Antibody Fv design against an HTH arsR-type domain-containing protein

The target was an HTH arsR-type domain-containing protein from Companilactobacillus.

Target sequence: MTIEQTVKVHRALGDITRFKIVLHLQNGRSLCPSDLSHELNEIPASTLSHHLKVLIDCGLLIREKSGTYIDYSLNFKIAEKFLTKIEIGD

Starting Fv, numbered sequentially along each chain: VH: QVQLVQSGAEVRKPGASTKVSCKASGYTFTYYPIHWVRQAPGQGLEWMGIITPFKAVTTYAQKLQGRVTMTRDTSTSTVYMELSSLRSEDTAVYYCARYEYDYDTGYWKLDYWGQGTLVTVSS VL: QSVLTQPSSVSGTPGQRVTISCSGSSSNIRRYTVNWYQQLPGTAPKLLIYGDDYRPSGVPDRFSGSKSGTSASLAISGLQSEDEADYYCAARDRSLNATVFGGGTKLTVL

Nothing was tested at the bench; all structures and effects on binding are model predictions.

The first candidate carried VH Thr52His, in CDR-H2, where the threonine lay against target Phe76. Predicted affinity fell sharply. The model could not place the variant reliably, so no new contacts could be read, but an imidazole ring may be too bulky for this spot. The starting design remained the parent.

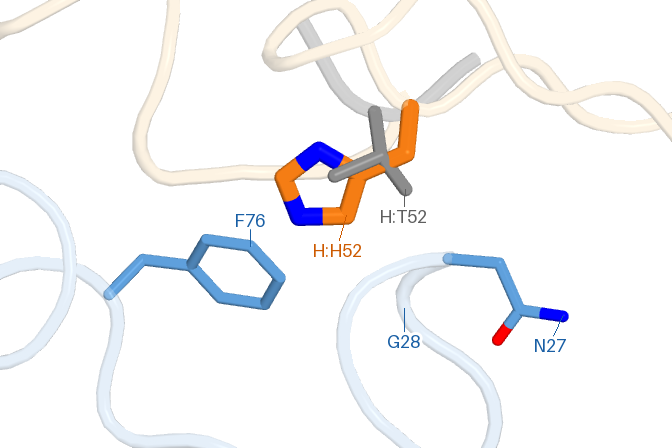
VH Thr52His near target Asn27, Gly28 and Phe76, with the old side chain gray, the new one orange and target residues blue. Throughout, dashed lines are the polar contacts of just the one model drawn; the text counts only contacts that most of the models share.

VH Tyr31Phe and VH Thr52Asp were tried together. Tyr31, in CDR-H1, had rested on target Lys77 and Glu80, and Thr52 on target Phe76. The pair was predicted to be very damaging and was dropped. Again there was no trustworthy pose. Burying a carboxylate beside a phenyl ring could be costly, though the loss of the tyrosine hydroxyl may also have contributed.

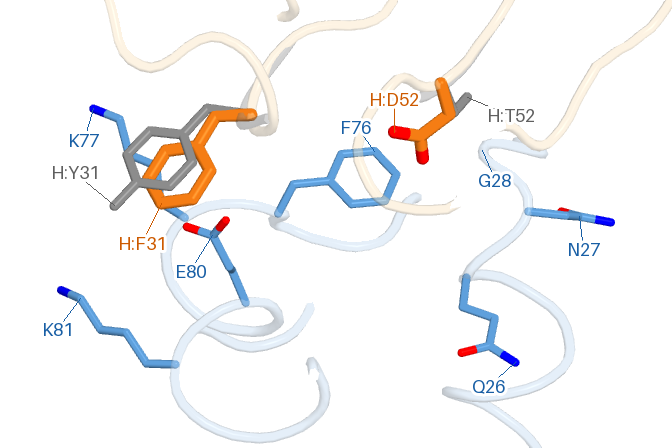
VH Tyr31Phe and Thr52Asp, overlaid on the parent's pose, with target Gln26, Asn27, Gly28, Phe76, Lys77, Glu80 and Lys81.

In CDR-H3, VH Tyr101Arg replaced a ring that touched target Ile62 and hydrogen-bonded to the backbone of target Arg63. The mutation was predicted to be tolerated, without gain, and was not kept. The arginine formed a salt bridge with target Glu64 and a hydrogen bond to target Ser73, while VH Tyr103 and Tyr107 lost their hydrogen bonds. Gains and losses probably cancelled.

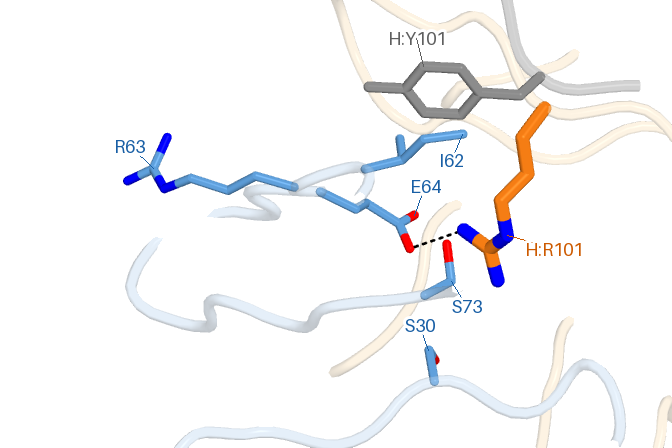
VH Tyr101Arg with target Ser30, Ile62, Arg63, Glu64 and Ser73.

The next candidate combined VH Tyr31His, at the contact with target Lys77 and Glu80, with VH Lys55His, where the CDR-H2 lysine hydrogen-bonded to the backbone of target Leu83. It was expected to be a much weaker binder and was set aside. His31 still touched target Lys77 and hydrogen-bonded to Glu80, but His55 lay against target Gln26 instead of reaching Leu83, and CDR-H3 contacts shifted. Histidine may be too short to replace the lysine, although neither mutation was tested alone.

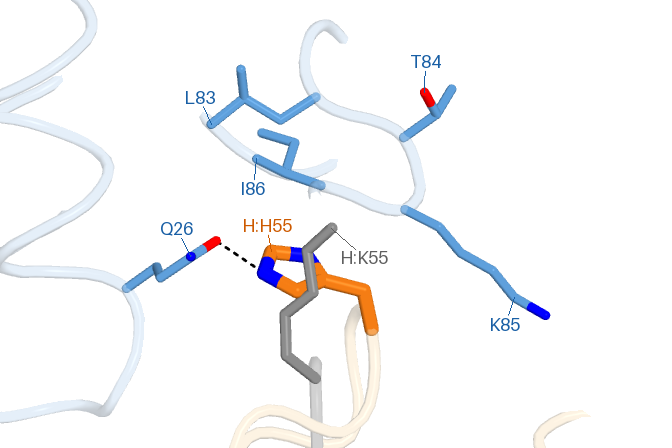
VH Lys55His with target Gln26, Leu83, Thr84, Lys85 and Ile86.

VL Arg31Ile removed a CDR-L1 arginine that lay on target Tyr69 and formed a salt bridge with target Asp71. The modelled interaction got far weaker, and the parent stood. No dependable pose emerged. A short, branched hydrocarbon presumably left the target's carboxylate without a partner.

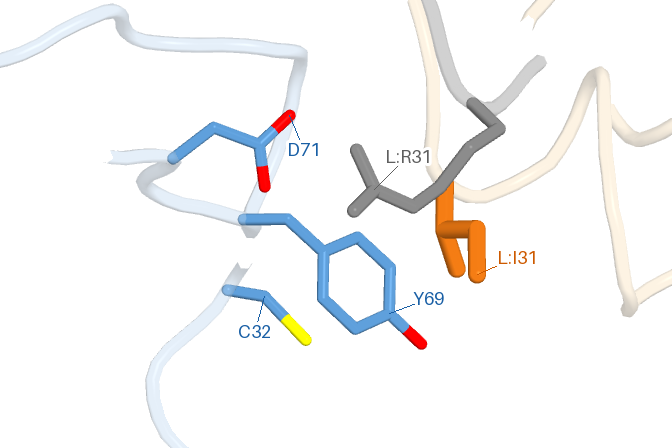
VL Arg31Ile with target Cys32, Tyr69 and Asp71.

VL Arg92Asp reversed the charge of a CDR-L3 residue that only grazed target Ser30. Predicted affinity rose, and this candidate became the parent. Asp92 formed a salt bridge with target Arg29, which also gained a hydrogen bond to the backbone of VL Ala98. The likely explanation is that a positive charge near the target's arginine had given way to a complementary one.

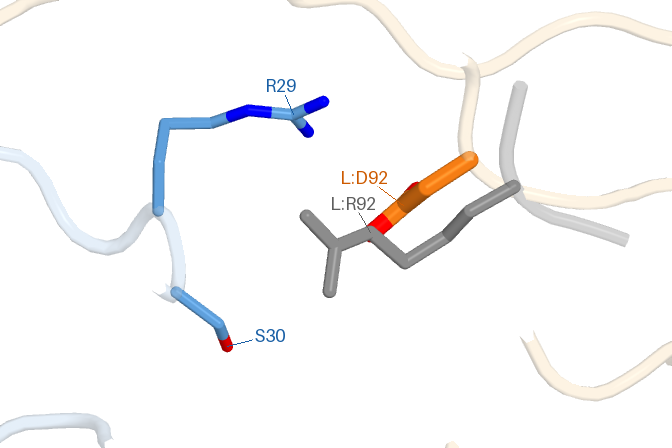
VL Arg92Asp with target Arg29 and Ser30.

VH Thr59Phe was then paired with VL Arg31Asp. The CDR-H2 threonine had hydrogen-bonded to target Asn27 and touched target Arg29, while the VL arginine met target Tyr69 and Asp71. The combination was expected to hurt badly and was discarded. Phe59 lay against target Asn27 and Arg29 without the hydrogen bond, and Asp31 kept only the Tyr69 contact. An acid near target Asp71 would plausibly be unfavorable, consistent with the isoleucine result, but the phenylalanine may share the blame.

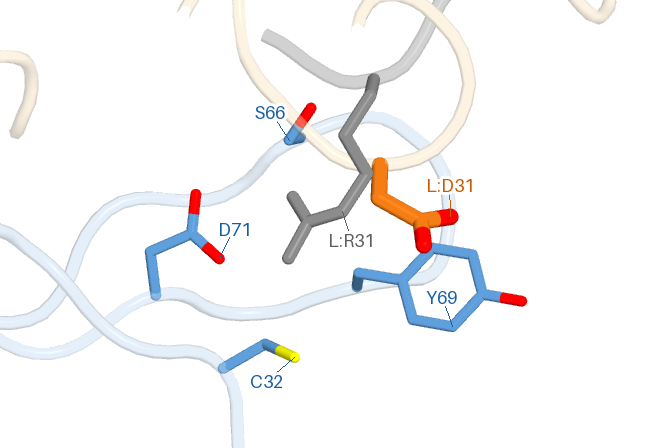
VL Arg31Asp with target Cys32, Ser66, Tyr69 and Asp71.

VH Thr58Ser trimmed a methyl group from a CDR-H2 residue that hardly reached target Asn27. This was predicted to be advantageous and was carried forward. The serine made no lasting contact with the target, and hydrogen bonds from VH Thr59 to target Asn27 and from VL Thr99 to target Arg29 disappeared. The contacts do not explain the gain.

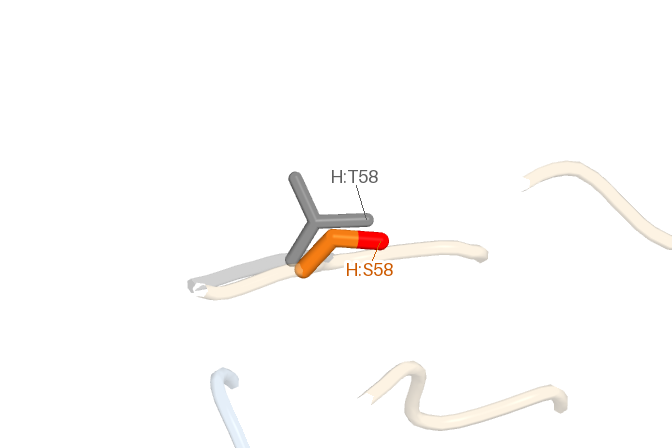
VH Thr58Ser, with no target residue near enough to be drawn.

VH Phe54Leu altered the CDR-H2 ring that spread over target Phe76, Ala79, Glu80, Leu83 and Thr84. Predicted affinity was essentially unchanged, so phenylalanine stayed. Leucine held on to target Phe76, Ala79 and Glu80 but lost Leu83 and Thr84, and the hydrogen bonds of VH Thr59 and VL Thr99 returned. A smaller hydrophobic side chain apparently covered enough of this largely helical patch.

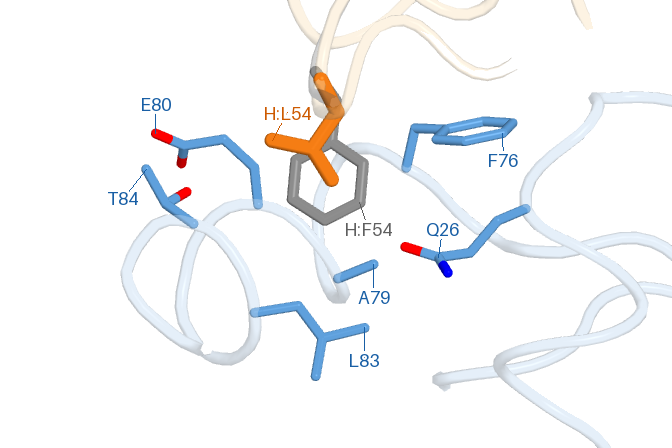
VH Phe54Leu with target Gln26, Phe76, Ala79, Glu80, Leu83 and Thr84.

Another candidate joined VH Thr52Val to VL Tyr32His. In the parent, Thr52 touched target Asn27 and Phe76 and hydrogen-bonded to the backbone of target Gln26, whereas Tyr32, in CDR-L1, only brushed target Ser66 and Asp71. The modelled interaction got stronger, and both mutations entered the parent. Val52 kept the packing without the hydrogen bond. His32 hydrogen-bonded to target Asp71, which lost its salt bridge with VL Arg31. Valine is threonine's size and may suit the neighboring phenyl ring better, while histidine may have taken over as the acid's partner; their contributions could not be separated.

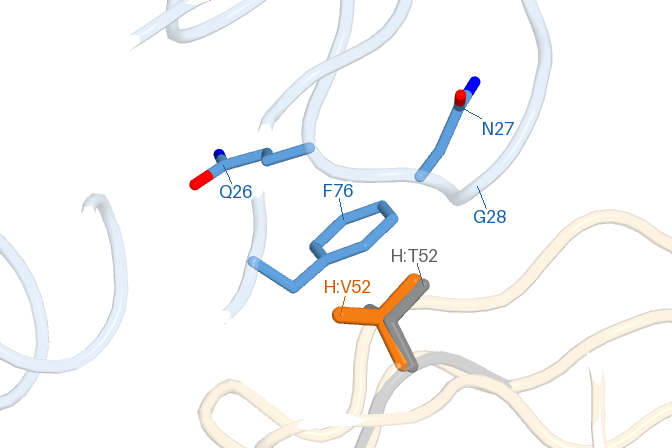
VH Thr52Val with target Gln26, Asn27, Gly28 and Phe76.

In CDR-L2, VL Asp52Thr changed a residue in marginal contact with target Ser66. It was expected neither to help nor to hurt, and was not adopted. The threonine had no persistent target contact, suggesting that this position lay too far out to matter much.

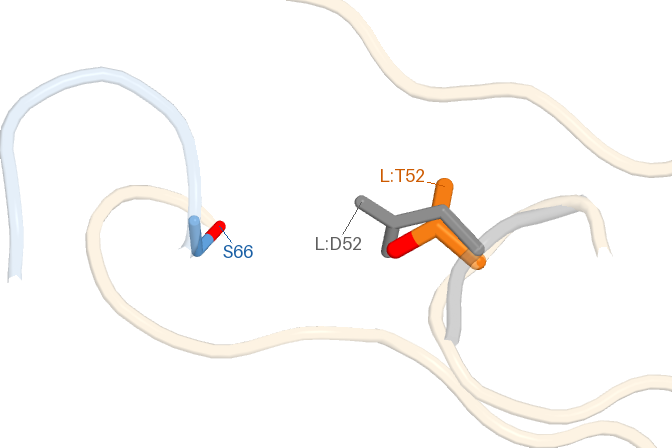
VL Asp52Thr with target Ser66.

VH Val52Ile came with VL Asn97Phe. The valine had sat against target Asn27 and Phe76, and the CDR-L3 asparagine had hydrogen-bonded to target Arg29. Predicted affinity fell, leaving the parent in place. Ile52 additionally reached target Gly28, but nearby VH Ile50, Phe54 and Val57 lost packing contacts, and Phe97 touched target Arg29 without hydrogen bonding. Crowding at VH 52, the missing polar partner for the target's arginine, or both could account for this.

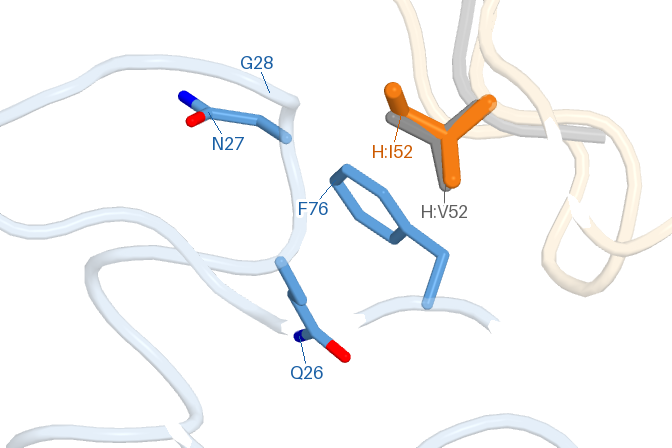
VH Val52Ile with target Gln26, Asn27, Gly28 and Phe76.

VH Tyr31Glu and VH Gly106Gln were introduced together. Tyr31 now leaned on target Lys77 and hydrogen-bonded to target Lys81, while Gly106, in CDR-H3, scarcely touched target Arg63 and Glu64. The candidate was expected to bind about as well as the parent and was not retained. Glu31 formed a salt bridge with target Lys81 but also came close to target Glu80, so attraction and repulsion may have balanced. Gln106 remained as peripheral as the glycine.

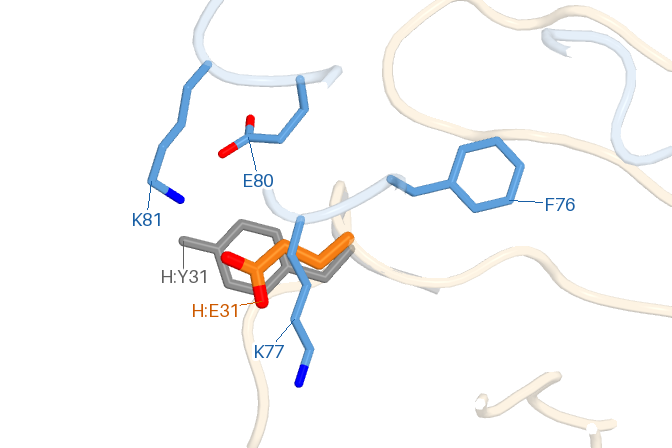
VH Tyr31Glu with target Phe76, Lys77, Glu80 and Lys81.

VH Tyr107Lys exchanged a CDR-H3 residue that lay along target Glu64 and hydrogen-bonded to the backbone of target Lys65. The modelled interaction held steady, and the parent was kept. Lysine reproduced both contacts, and VL Thr33 gained a hydrogen bond to target Glu64. A long side chain with a donor at its tip seemed sufficient here.

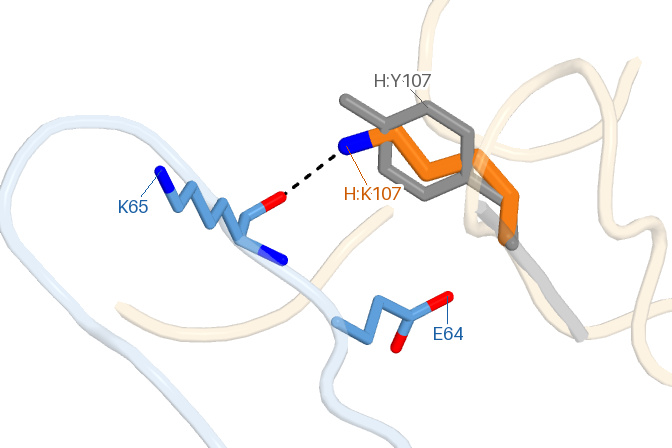
VH Tyr107Lys with target Glu64 and Lys65.

VH Val57Ile enlarged a CDR-H2 residue resting on target Gln26 and Asn27. The model predicted it to be tolerated but no better, so valine remained. Isoleucine touched the same residues, while VH Phe54 lost contact with target Leu74. The extra carbon apparently found nothing useful to fill.

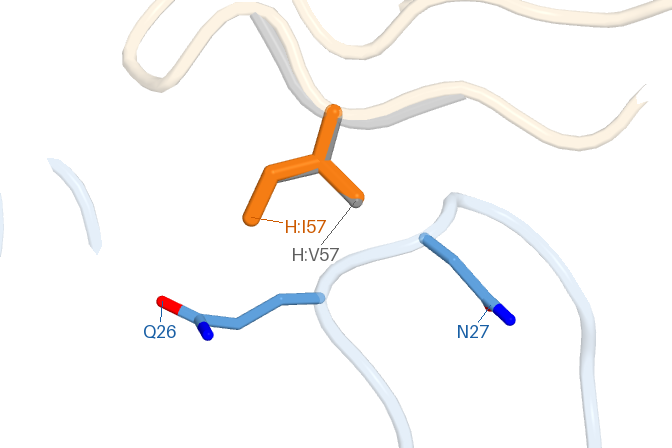
VH Val57Ile with target Gln26 and Asn27.

VH Phe54Tyr added a hydroxyl to the ring covering target Leu74, Phe76, Ala79, Glu80, Leu83 and Thr84. Predicted affinity stayed about level, and the mutation was left out. Tyrosine kept those contacts except Leu74, and its hydroxyl found no partner on the target. As with leucine, general hydrophobic cover seemed to count for more than exact shape.

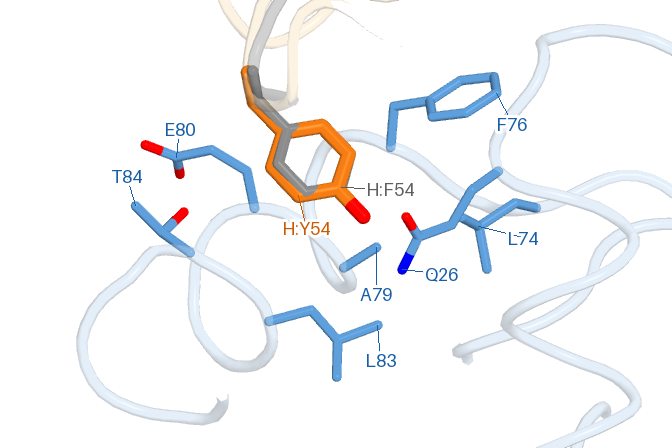
VH Phe54Tyr with target Gln26, Leu74, Phe76, Ala79, Glu80, Leu83 and Thr84.

The best design overall carried VH Thr52Val, VH Thr58Ser, VL Tyr32His and VL Arg92Asp. It had a confidently modelled interface and was expected to be a much stronger binder than the starting Fv.

Final sequence: VH: QVQLVQSGAEVRKPGASTKVSCKASGYTFTYYPIHWVRQAPGQGLEWMGIIVPFKAVSTYAQKLQGRVTMTRDTSTSTVYMELSSLRSEDTAVYYCARYEYDYDTGYWKLDYWGQGTLVTVSS VL: QSVLTQPSSVSGTPGQRVTISCSGSSSNIRRHTVNWYQQLPGTAPKLLIYGDDYRPSGVPDRFSGSKSGTSASLAISGLQSEDEADYYCAADDRSLNATVFGGGTKLTVL

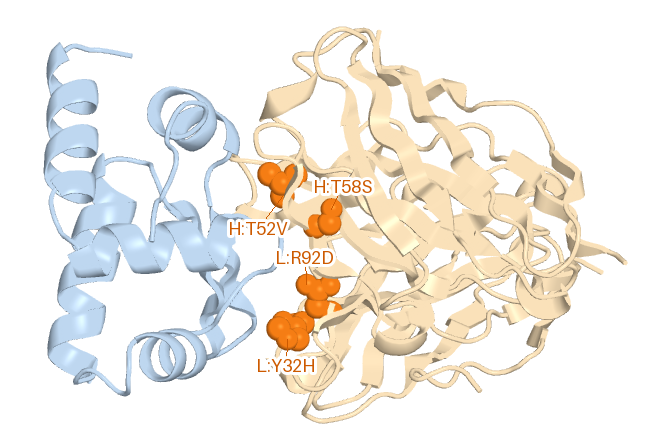
The final complex, with the target pale blue, the binder pale orange and side chains that differ from the start as orange spheres.

The predictions favor nonpolar cover for the target surface around Phe76, supplied by VH Pro33, Val52, Phe54 and Trp108. VH 52 appears to need a small, uncharged side chain: histidine was very damaging in the model, and candidates containing aspartate or isoleucine also lost ground. VH 54 accepted phenylalanine, leucine or tyrosine. Beside it, the predictions favor keeping the long VH Lys55 for backbone hydrogen bonds to target Leu83 and Ile86, and serine at VH 58 for reasons that remain unclear.

At the polar sites, they favor complementary partners. Target Arg29 was best served by an acid at VL 92, supported by hydrogen bonds from VL Asn97, Ala98 and Thr99. VL Arg94 paired with target Asp35, and VL Arg31 and His32 met target Tyr69 and Asp71. Along the target strand from Ile62 to Lys65, VH 101 and 107 accepted tyrosine or a long basic residue, with no predicted gain from switching. The model argues for avoiding isoleucine or an acid at VL 31, a positive charge at VL 92 and, less certainly, phenylalanine in place of the hydrogen-bonding VH Thr59 or VL Asn97.